Target, a response regulatory domain-containing protein from Candidatus Firestonebacteria: MKTILVVDDEENIRQLYSEAFKEEGYNVLLAATGTEGLEMASKNTVDLIILDIRLPDIDGLSVLEKLSRDNKKEVPPVILNSAYSGYENNSNVWLAEKYLIKSGDLEELKNTVKKIVERK

Starting design, a 93-residue minibinder: SYNAEYYLKNGDFIMEKLKEAEAILSELEEELGEDDKEVLEEIRDLKSQAYLYTYRYKRAKRNPGKDEALMAELGRKMAVTLEKMQAIIARFQ

Co-folded model of the target and the binder:
């Protein structure tokens, strides 16, 4: 069973993604802050991270940088998930597997997650 | 109060109206600035509420004869979310 870590400060988004990805057969871990997300990625086997850019403590681009630089553990692929366009030109975005805009239609997000976690 | 039968009949229509309202709010968010922080937070919360309730409603709809009470309750929550979105939209027109 593949494990997805969702890092997002909005309870409604955490609930939405938890319910949607559990229905798809994933185990889902939830973090409300960037610091909590880093701790959970360190303490657990995580196959993919869905990471919000705007977080209350540190921004998601900084979380992504920290995962990539000093992680002695293999870094899982990261999908950046933003309410806003315009971040895709930030140099740290290249560290992510994919950049996706939040929307009410989860099909693109679900398909992207499936493609990443099922690759050999 | 609300009429459960109404929400069972009109859930799809309410979802369409939520999608329209969400698009208008997204345009409004682009025009708002630092003086509108509280409204921006309310818009963000209402949009994520709409995403969650529409997802749950669609899931419940796949089994409509089994949980009509849940579908009616979700329809009501969607309608309340829509009403709040429309109030914001009206405030800025």
């Amino acid at each position: 069973m593949k494990t997805i870590l969702v890092v997002d400060d909005e309870e409604n988004i955490r609930q939405l993604y938890s319910e949607a990805f559990k229905e798809e057969g994933y185990n889902v871990l939830l973090a409300a802050t960037g610091t909590e997300g880093l701790e959970m990625a360190s303490k657990n086997t995580v196959d993919l991270i869905i990471l919000d850019i705007r977080l209350p403590d540190i921004d998601g681009l900084s979380v992504l940088e920290k995962l990539s630089r000093d992680n002695k553990k293999e870094v899982p692929p990261v999908i950046l998930n933003s309410a806003y366009s315009g971040y895709e030109n930030n140099s740290n975005v290249w560290l992510a597997e994919k950049y996706l805009i939040k929307s009410g239609d989860l099909e693109e997000l679900k398909n992207t997650v499936k493609k990443i976690v099922e690759r050999k | 109060s609300y009429n459960a039968e109404y929400y069972l009949k009109n859930g799809d229509f309410i979802m369409e109206k939520l999608k329209e309202a969400e698009a208008i709010l997204s345009e409004l968010e682009e025009e708002l600035g630092e003086d509108d922080k509280e409204v921006l937070e309310e818009i963000r919360d209402l949009k994520s509420q709409a995403y969650l309730y529409t997802y749950r409603y669609k899931r419940a709809k796949r089994n409509p004869g089994k949980d009509e009470a849940l579908m009616a309750e979700l329809g009501r929550k969607m309608a309340v979310t829509l009403e709040k979105m429309q109030a914001i939209i009206a405030r800025f027109q």

The site centred on a target helix carrying N12, I13, Q15, L16, E19, A20 and E23, with loops alongside. The binder laid its helix 2 across this surface. At one end, binder R44 paired with target D9 and E10. Binder D45, S48, Y51, L52 and Y55 covered the middle, and at the other end binder R56, R59 and R62 met target E19 and E23. All structures and effects on binding described here came from computational prediction, not from laboratory measurement. Each trial edited the best design so far, called the parent.

Trial 1 made the edit Y55I. Binder Y55 had rested against target L16, E19 and A20 and hydrogen-bonded to E23. When Y55I was introduced into the parent, predicted binding declined sharply. The variant could not be placed reliably on the target. Isoleucine probably lacked the reach of the aromatic ring, and it had no hydroxyl to offer target E23.

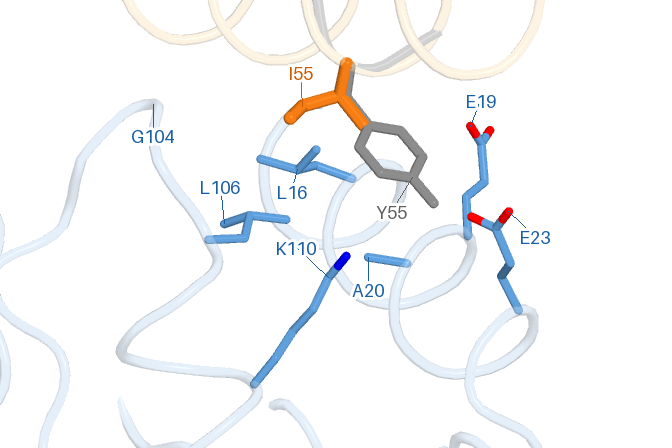
Y55I overlaid on the parent's pose near target L16, E19, A20 and E23, with the old side chain gray, the new one orange and target residues blue. Here and below, any dashes link polar atoms that lie close in one sampled model; a bond that most other predictions lack is treated as absent in the text.

Trial 2 combined Q49R and L52F in helix 2. Binder Q49 had only grazed target N12, while L52 sat against target N12, Q15 and L16. With these edits, recognition of the target was predicted to deteriorate greatly. No dependable bound arrangement emerged. Phenylalanine may have been too bulky for the leucine's place, though the arginine could also have contributed.

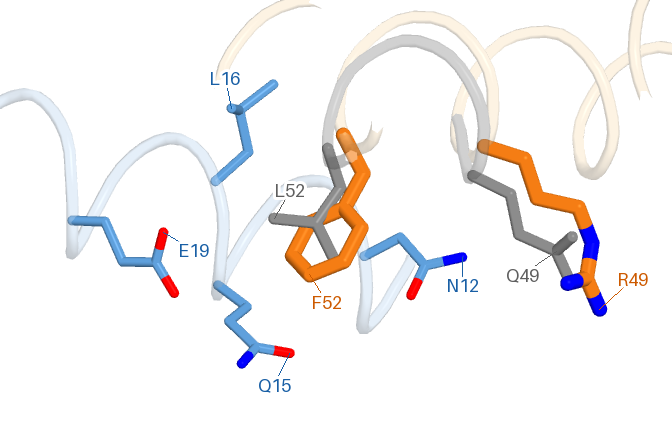
L52F and Q49R with target N12, Q15, L16 and E19.

Trial 3 made E68A in helix 3, where the glutamate had no lasting contact with the target. The variant was expected to bind more tightly than the parent, and it became the new parent. The alanine made no lasting contact either, so the contacts did not explain the gain. Alanine favors helices, and an effect on the binder's own fold was one possibility.

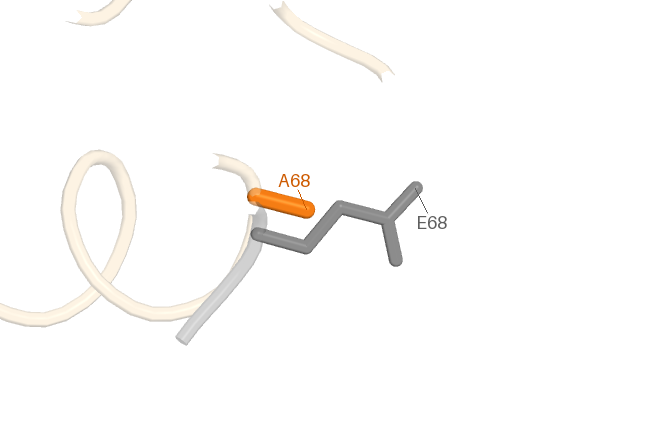
E68A, with no target residue close enough to draw.

Trial 4 made L52I, at the binder leucine lying against target N12, Q15 and L16. When this edit entered the parent, modelled binding fell steeply, and the complex was left uncertain. Isoleucine matches leucine in size and hydrophobicity but branches closer to the backbone, which suggested that side-chain shape mattered here.

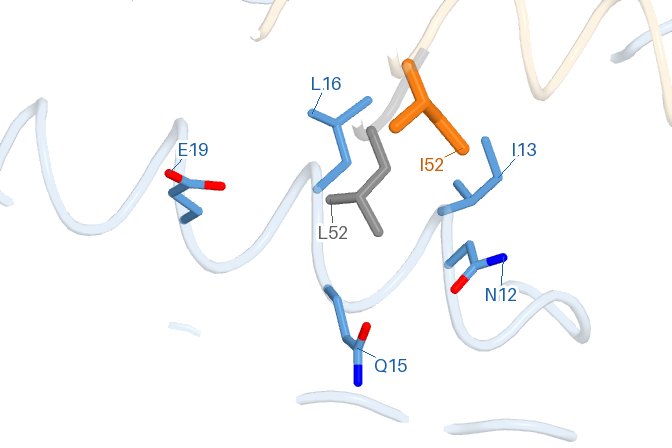
L52I with target N12, I13, Q15, L16 and E19.

Trial 5 paired E29Q in helix 1 with D67N in helix 3. Binder E29 had leaned on target Y84, and D67 had no regular partner on the target. Recognition was predicted to improve, and both edits were carried forward alongside E68A. Binder Q29 only brushed target Y84 and N67 stayed out of contact, but binder E30 gained a hydrogen bond to target S85. Shedding negative charge may have suited this acidic site, although neither edit was tested alone.

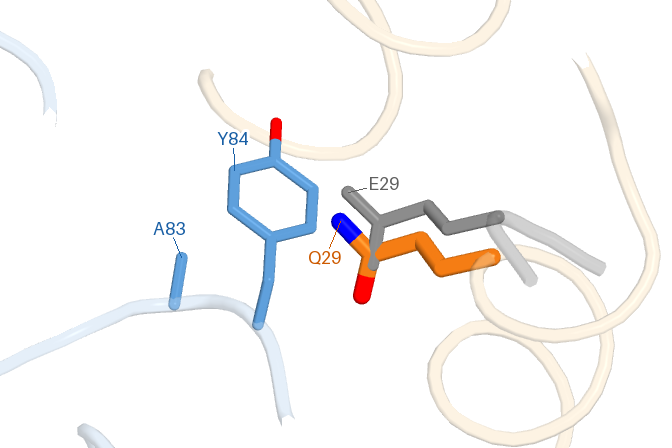
E29Q with target A83 and Y84.

Trial 6 combined Y51L and R59Y. Binder Y51 had covered target loop residues S103 and G104, and R59 had formed a salt bridge with target E19. The variant was expected to bind far more weakly than the parent. The binder shifted on the target: its L51 reached only target G104, its Y59 lay against target E23, and its E30 lost the bond to target S85. Reduced loop coverage and the missing charge pair were both plausible causes.

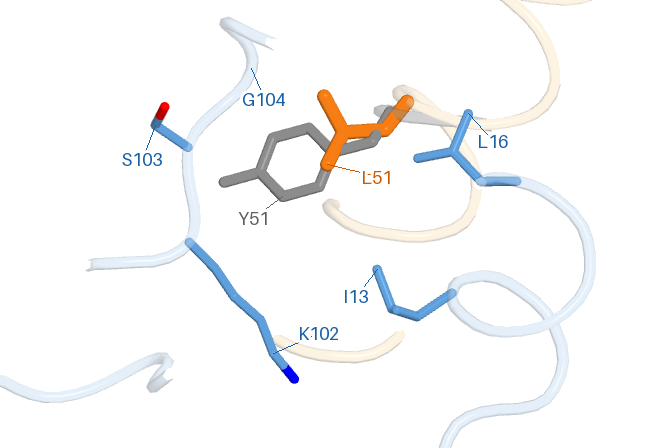
Y51L with target I13, L16, K102, S103 and G104.

Trial 7 made Q49M and Y55E. Binder Q49 had lightly touched target N12, and in this parent Y55 contacted target L16, E19, A20 and L106 while hydrogen-bonding to E23. When the pair was introduced, computed binding dropped heavily, with no trustworthy placement of the binder. A glutamate in place of the ring would probably lose packing and be repelled by target E19 and E23, though the methionine's share was unknown.

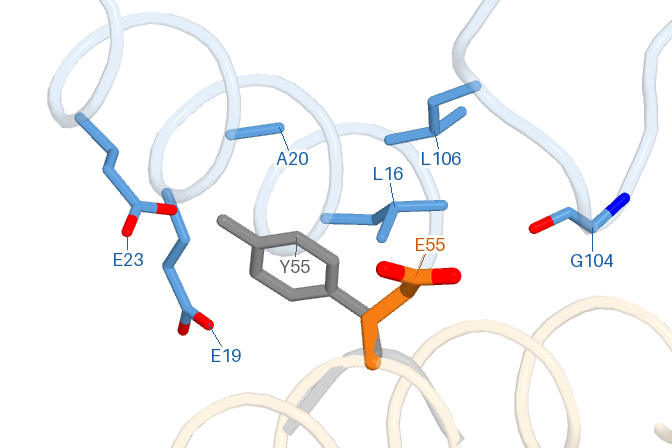
Y55E overlaid on the parent's pose near target L16, E19, A20, E23 and L106.

Trial 8 joined L52S with R56H. Binder L52 had nestled against target N12, Q15 and L16, while R56 hydrogen-bonded to target Q15 and paired with E19. With both edits made, predicted recognition deteriorated severely, and no clear binding mode was found. Serine is small and polar, and histidine is shorter than arginine and mostly neutral, so the variant likely gave up both hydrophobic contact and charge attraction.

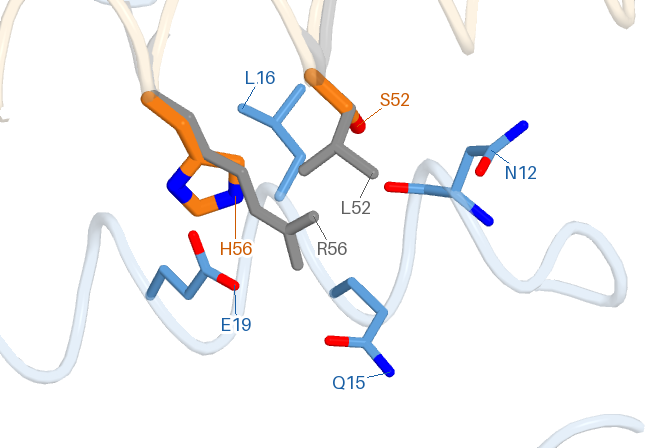
R56H and L52S overlaid on the parent's pose near target N12, Q15, L16 and E19.

Trial 9 made L52T and R62K. Binder L52 had contacted target N12, Q15 and L16, and R62 had a salt bridge to target E23. Much weaker binding than the parent's was expected, and the binder's position was unresolved. Lysine kept the positive charge, making the small, branched threonine the likelier cause, but the trial did not separate the two.

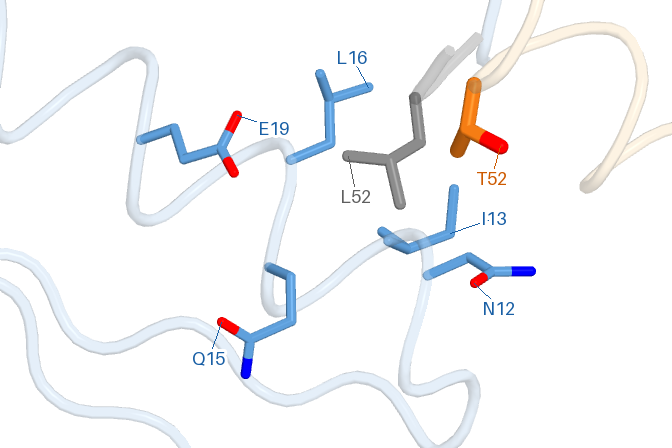
L52T with target N12, I13, Q15, L16 and E19.

Trial 10 applied L52I to the parent that now carried E29Q and D67N. The leucine still lay against target N12, Q15 and L16. When isoleucine was introduced, predicted binding declined sharply, again without a reliable complex. The gain from trial 5 apparently could not offset a changed shape at the centre of the interface.

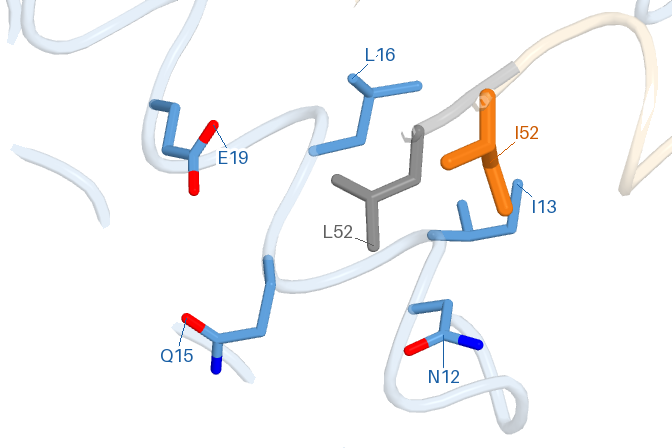
L52I beside target N12, I13, Q15, L16 and E19.

Trial 11 combined E30L and S48N. Binder E30 had hydrogen-bonded to target S85, while S48 hydrogen-bonded to target E10 and N12 and touched I13. Recognition was predicted to deteriorate greatly, and the variant had no convincing docked position. Leucine's side chain cannot hydrogen-bond, and asparagine may have been too large for the serine's place. Either edit could have been responsible.

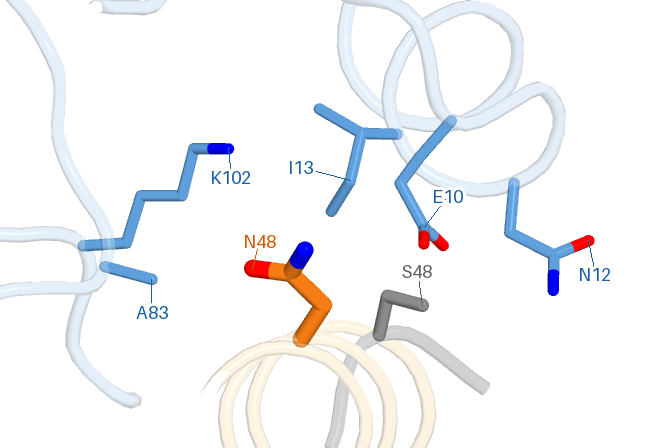
S48N with target E10, N12, I13, A83 and K102.

Trial 12 made R44E and R62H, at opposite ends of the contact surface. Binder R44 had formed salt bridges with target D9, E10 and D52, close to the similarly charged target K102. Binder R62 had paired with target E23. The variant was expected to bind far more weakly than the parent, and its placement was uncertain. Glutamate was probably repelled by the acidic cluster, and histidine may have weakened the pairing at the other end.

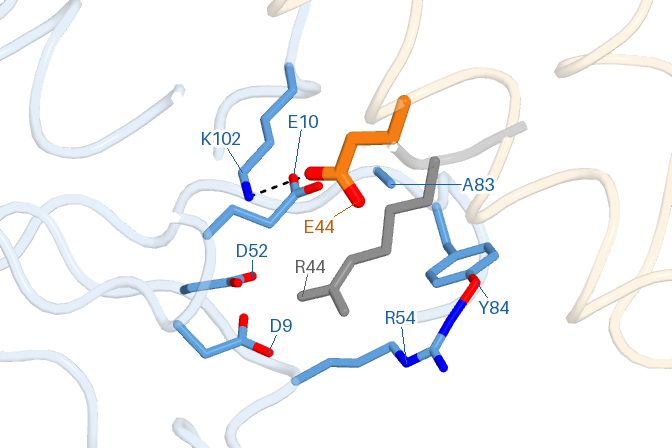
R44E with target D9, E10, D52, R54 and K102.

Trial 13 made E41Y in helix 2, where the glutamate had a salt bridge to target R54. When it was introduced, modelled binding held about steady, and the parent was kept. The tyrosine found no lasting partner, and binder R44 lost both its bridge to target D52 and its proximity to target K102. The pairing with target R54 seemed dispensable, and the changes around binder R44 may have offset each other.

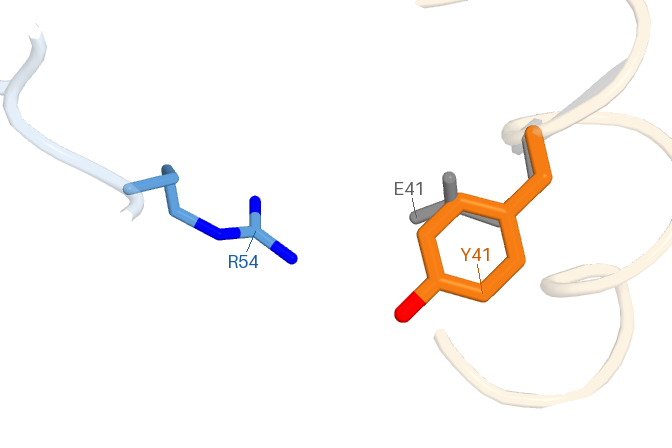
E41Y with target R54.

Trial 14 made L52E, replacing the binder leucine that met target N12, Q15 and L16. With this edit, computed recognition deteriorated severely, and no credible complex was obtained. The likely costs were burying a charge against target L16 and bringing another acid near target E19.

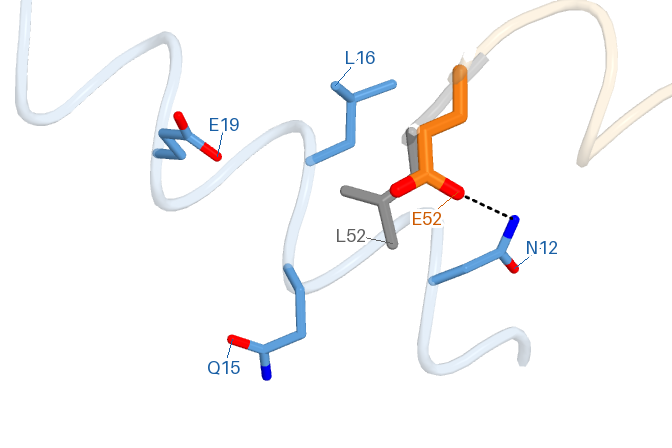
L52E with target N12, Q15, L16 and E19.

Trial 15 made R59L, at a binder arginine that had paired with target E19. The variant was expected to bind much more weakly than the parent. Leucine merely skimmed target E23, and binder R44 no longer sat close to target K102. As a single edit, this pointed to the value of the salt bridge from binder R59, even with binder R56 available to the same glutamate.

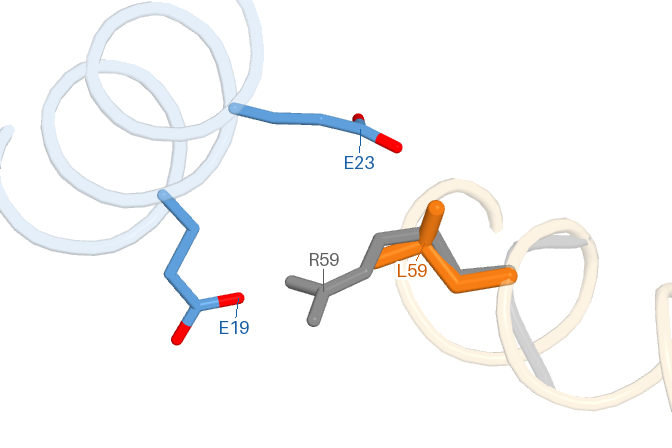
R59L with target E19 and E23.

Trial 16 made R56S. Binder R56 had hydrogen-bonded to target Q15 and formed a salt bridge with E19. When serine was introduced, predicted binding fell steeply, leaving no well-defined arrangement on the target. Serine presumably lacked the length and charge to engage those residues. Together with trial 15, this suggested that neither arginine facing target E19 could cover for the other.

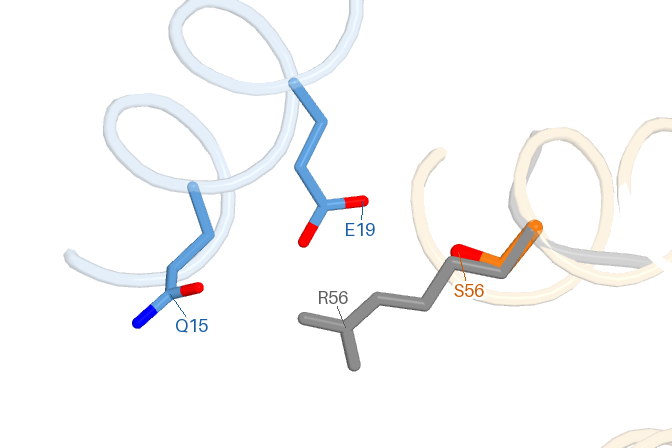
R56S overlaid on the parent's pose near target Q15 and E19.

Trial 17 made M15L in helix 1, where the methionine had no persistent target contact. Recognition was predicted to improve, and the variant became the parent. The leucine also stayed off the target, but binder E30 gained a hydrogen bond to the backbone of target S85, and binder Y51 came to rest on target K102. The effect was probably indirect, perhaps through altered packing among the binder's helices.

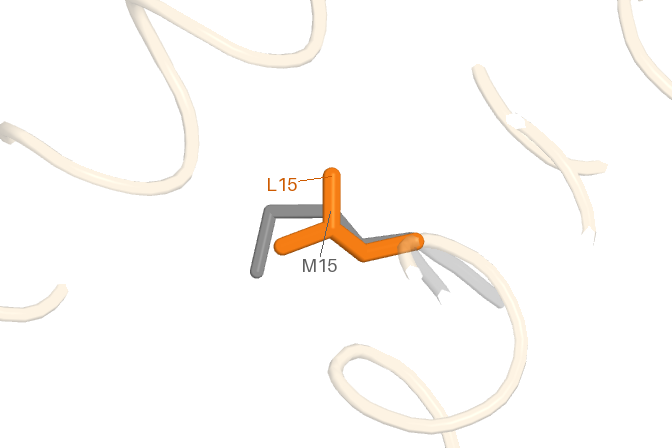
M15L, with no target residue near enough to show.

Trial 18 made L52I in the parent carrying M15L, with binder L52 still against target N12, Q15 and L16. The variant was expected to bind more weakly than the parent, though the loss was smaller than in trials 4 and 10. This time the isoleucine retained the same target neighbours, so the contacts alone did not explain the decline. M15L may have made the interface more tolerant, with leucine still the better fit.

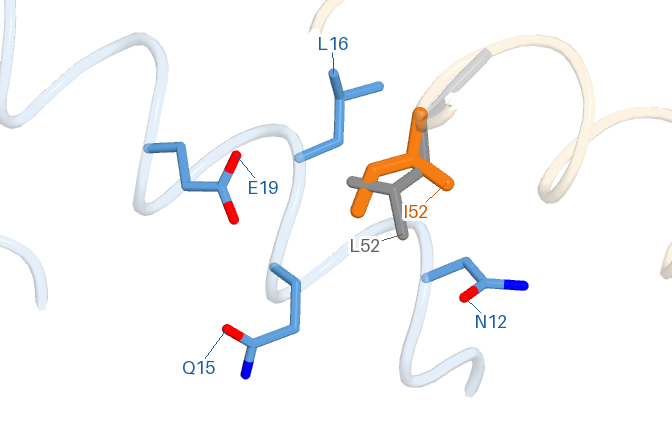
L52I with target N12, Q15, L16 and E19.

The best design overall came from trial 17 and carried M15L, E29Q, D67N and E68A: SYNAEYYLKNGDFILEKLKEAEAILSELQEELGEDDKEVLEEIRDLKSQAYLYTYRYKRAKRNPGKNAALMAELGRKMAVTLEKMQAIIARFQ

Its predicted binding was far better than the starting design's, and its interface was modelled with confidence. All the retained edits lay outside helix 2. Of the edited residues, only binder Q29 touched the target, at Y84.

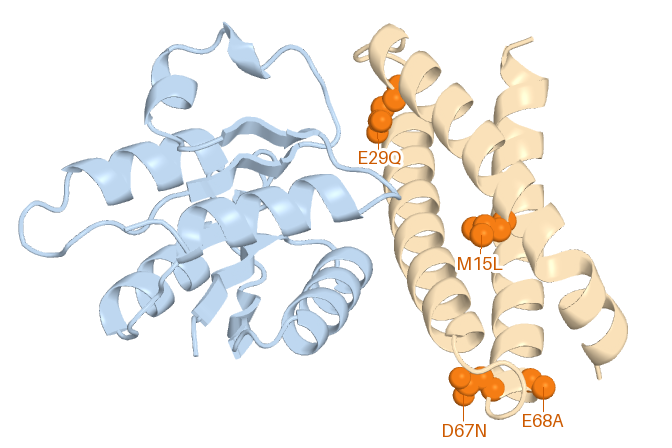
The whole final complex, with the target pale blue, the binder pale orange and the side chains changed by M15L, E29Q, D67N and E68A as orange spheres.

For this target, the predictions favored a binder helix with a closely fitted centre and arginines at both ends. In the centre, they favored leucine at binder position 52 against target N12, Q15 and L16, and tyrosine at 55 to span target L16, E19, A20 and L106 and hydrogen-bond to E23. Binder R56 and R59 supplied long, positive side chains for target E19, and single edits supported the importance of each. The best design also kept binder R44 at the target's D9, E10 and D52 cluster, R62 at target E23, a small polar S48 at target E10 and N12, an aromatic Y51 over target K102 to G104, and E30 at target S85. The evidence for those five was less direct, since each was changed only alongside another edit.

The predictions disfavored replacing binder L52, even with isoleucine, removing the ring at binder position 55, giving up the arginines facing target E19, and placing acids opposite the target's acidic patches. They favored keeping the binding face of helix 2 intact and making modest edits in the supporting helices, including ones that removed negative charge.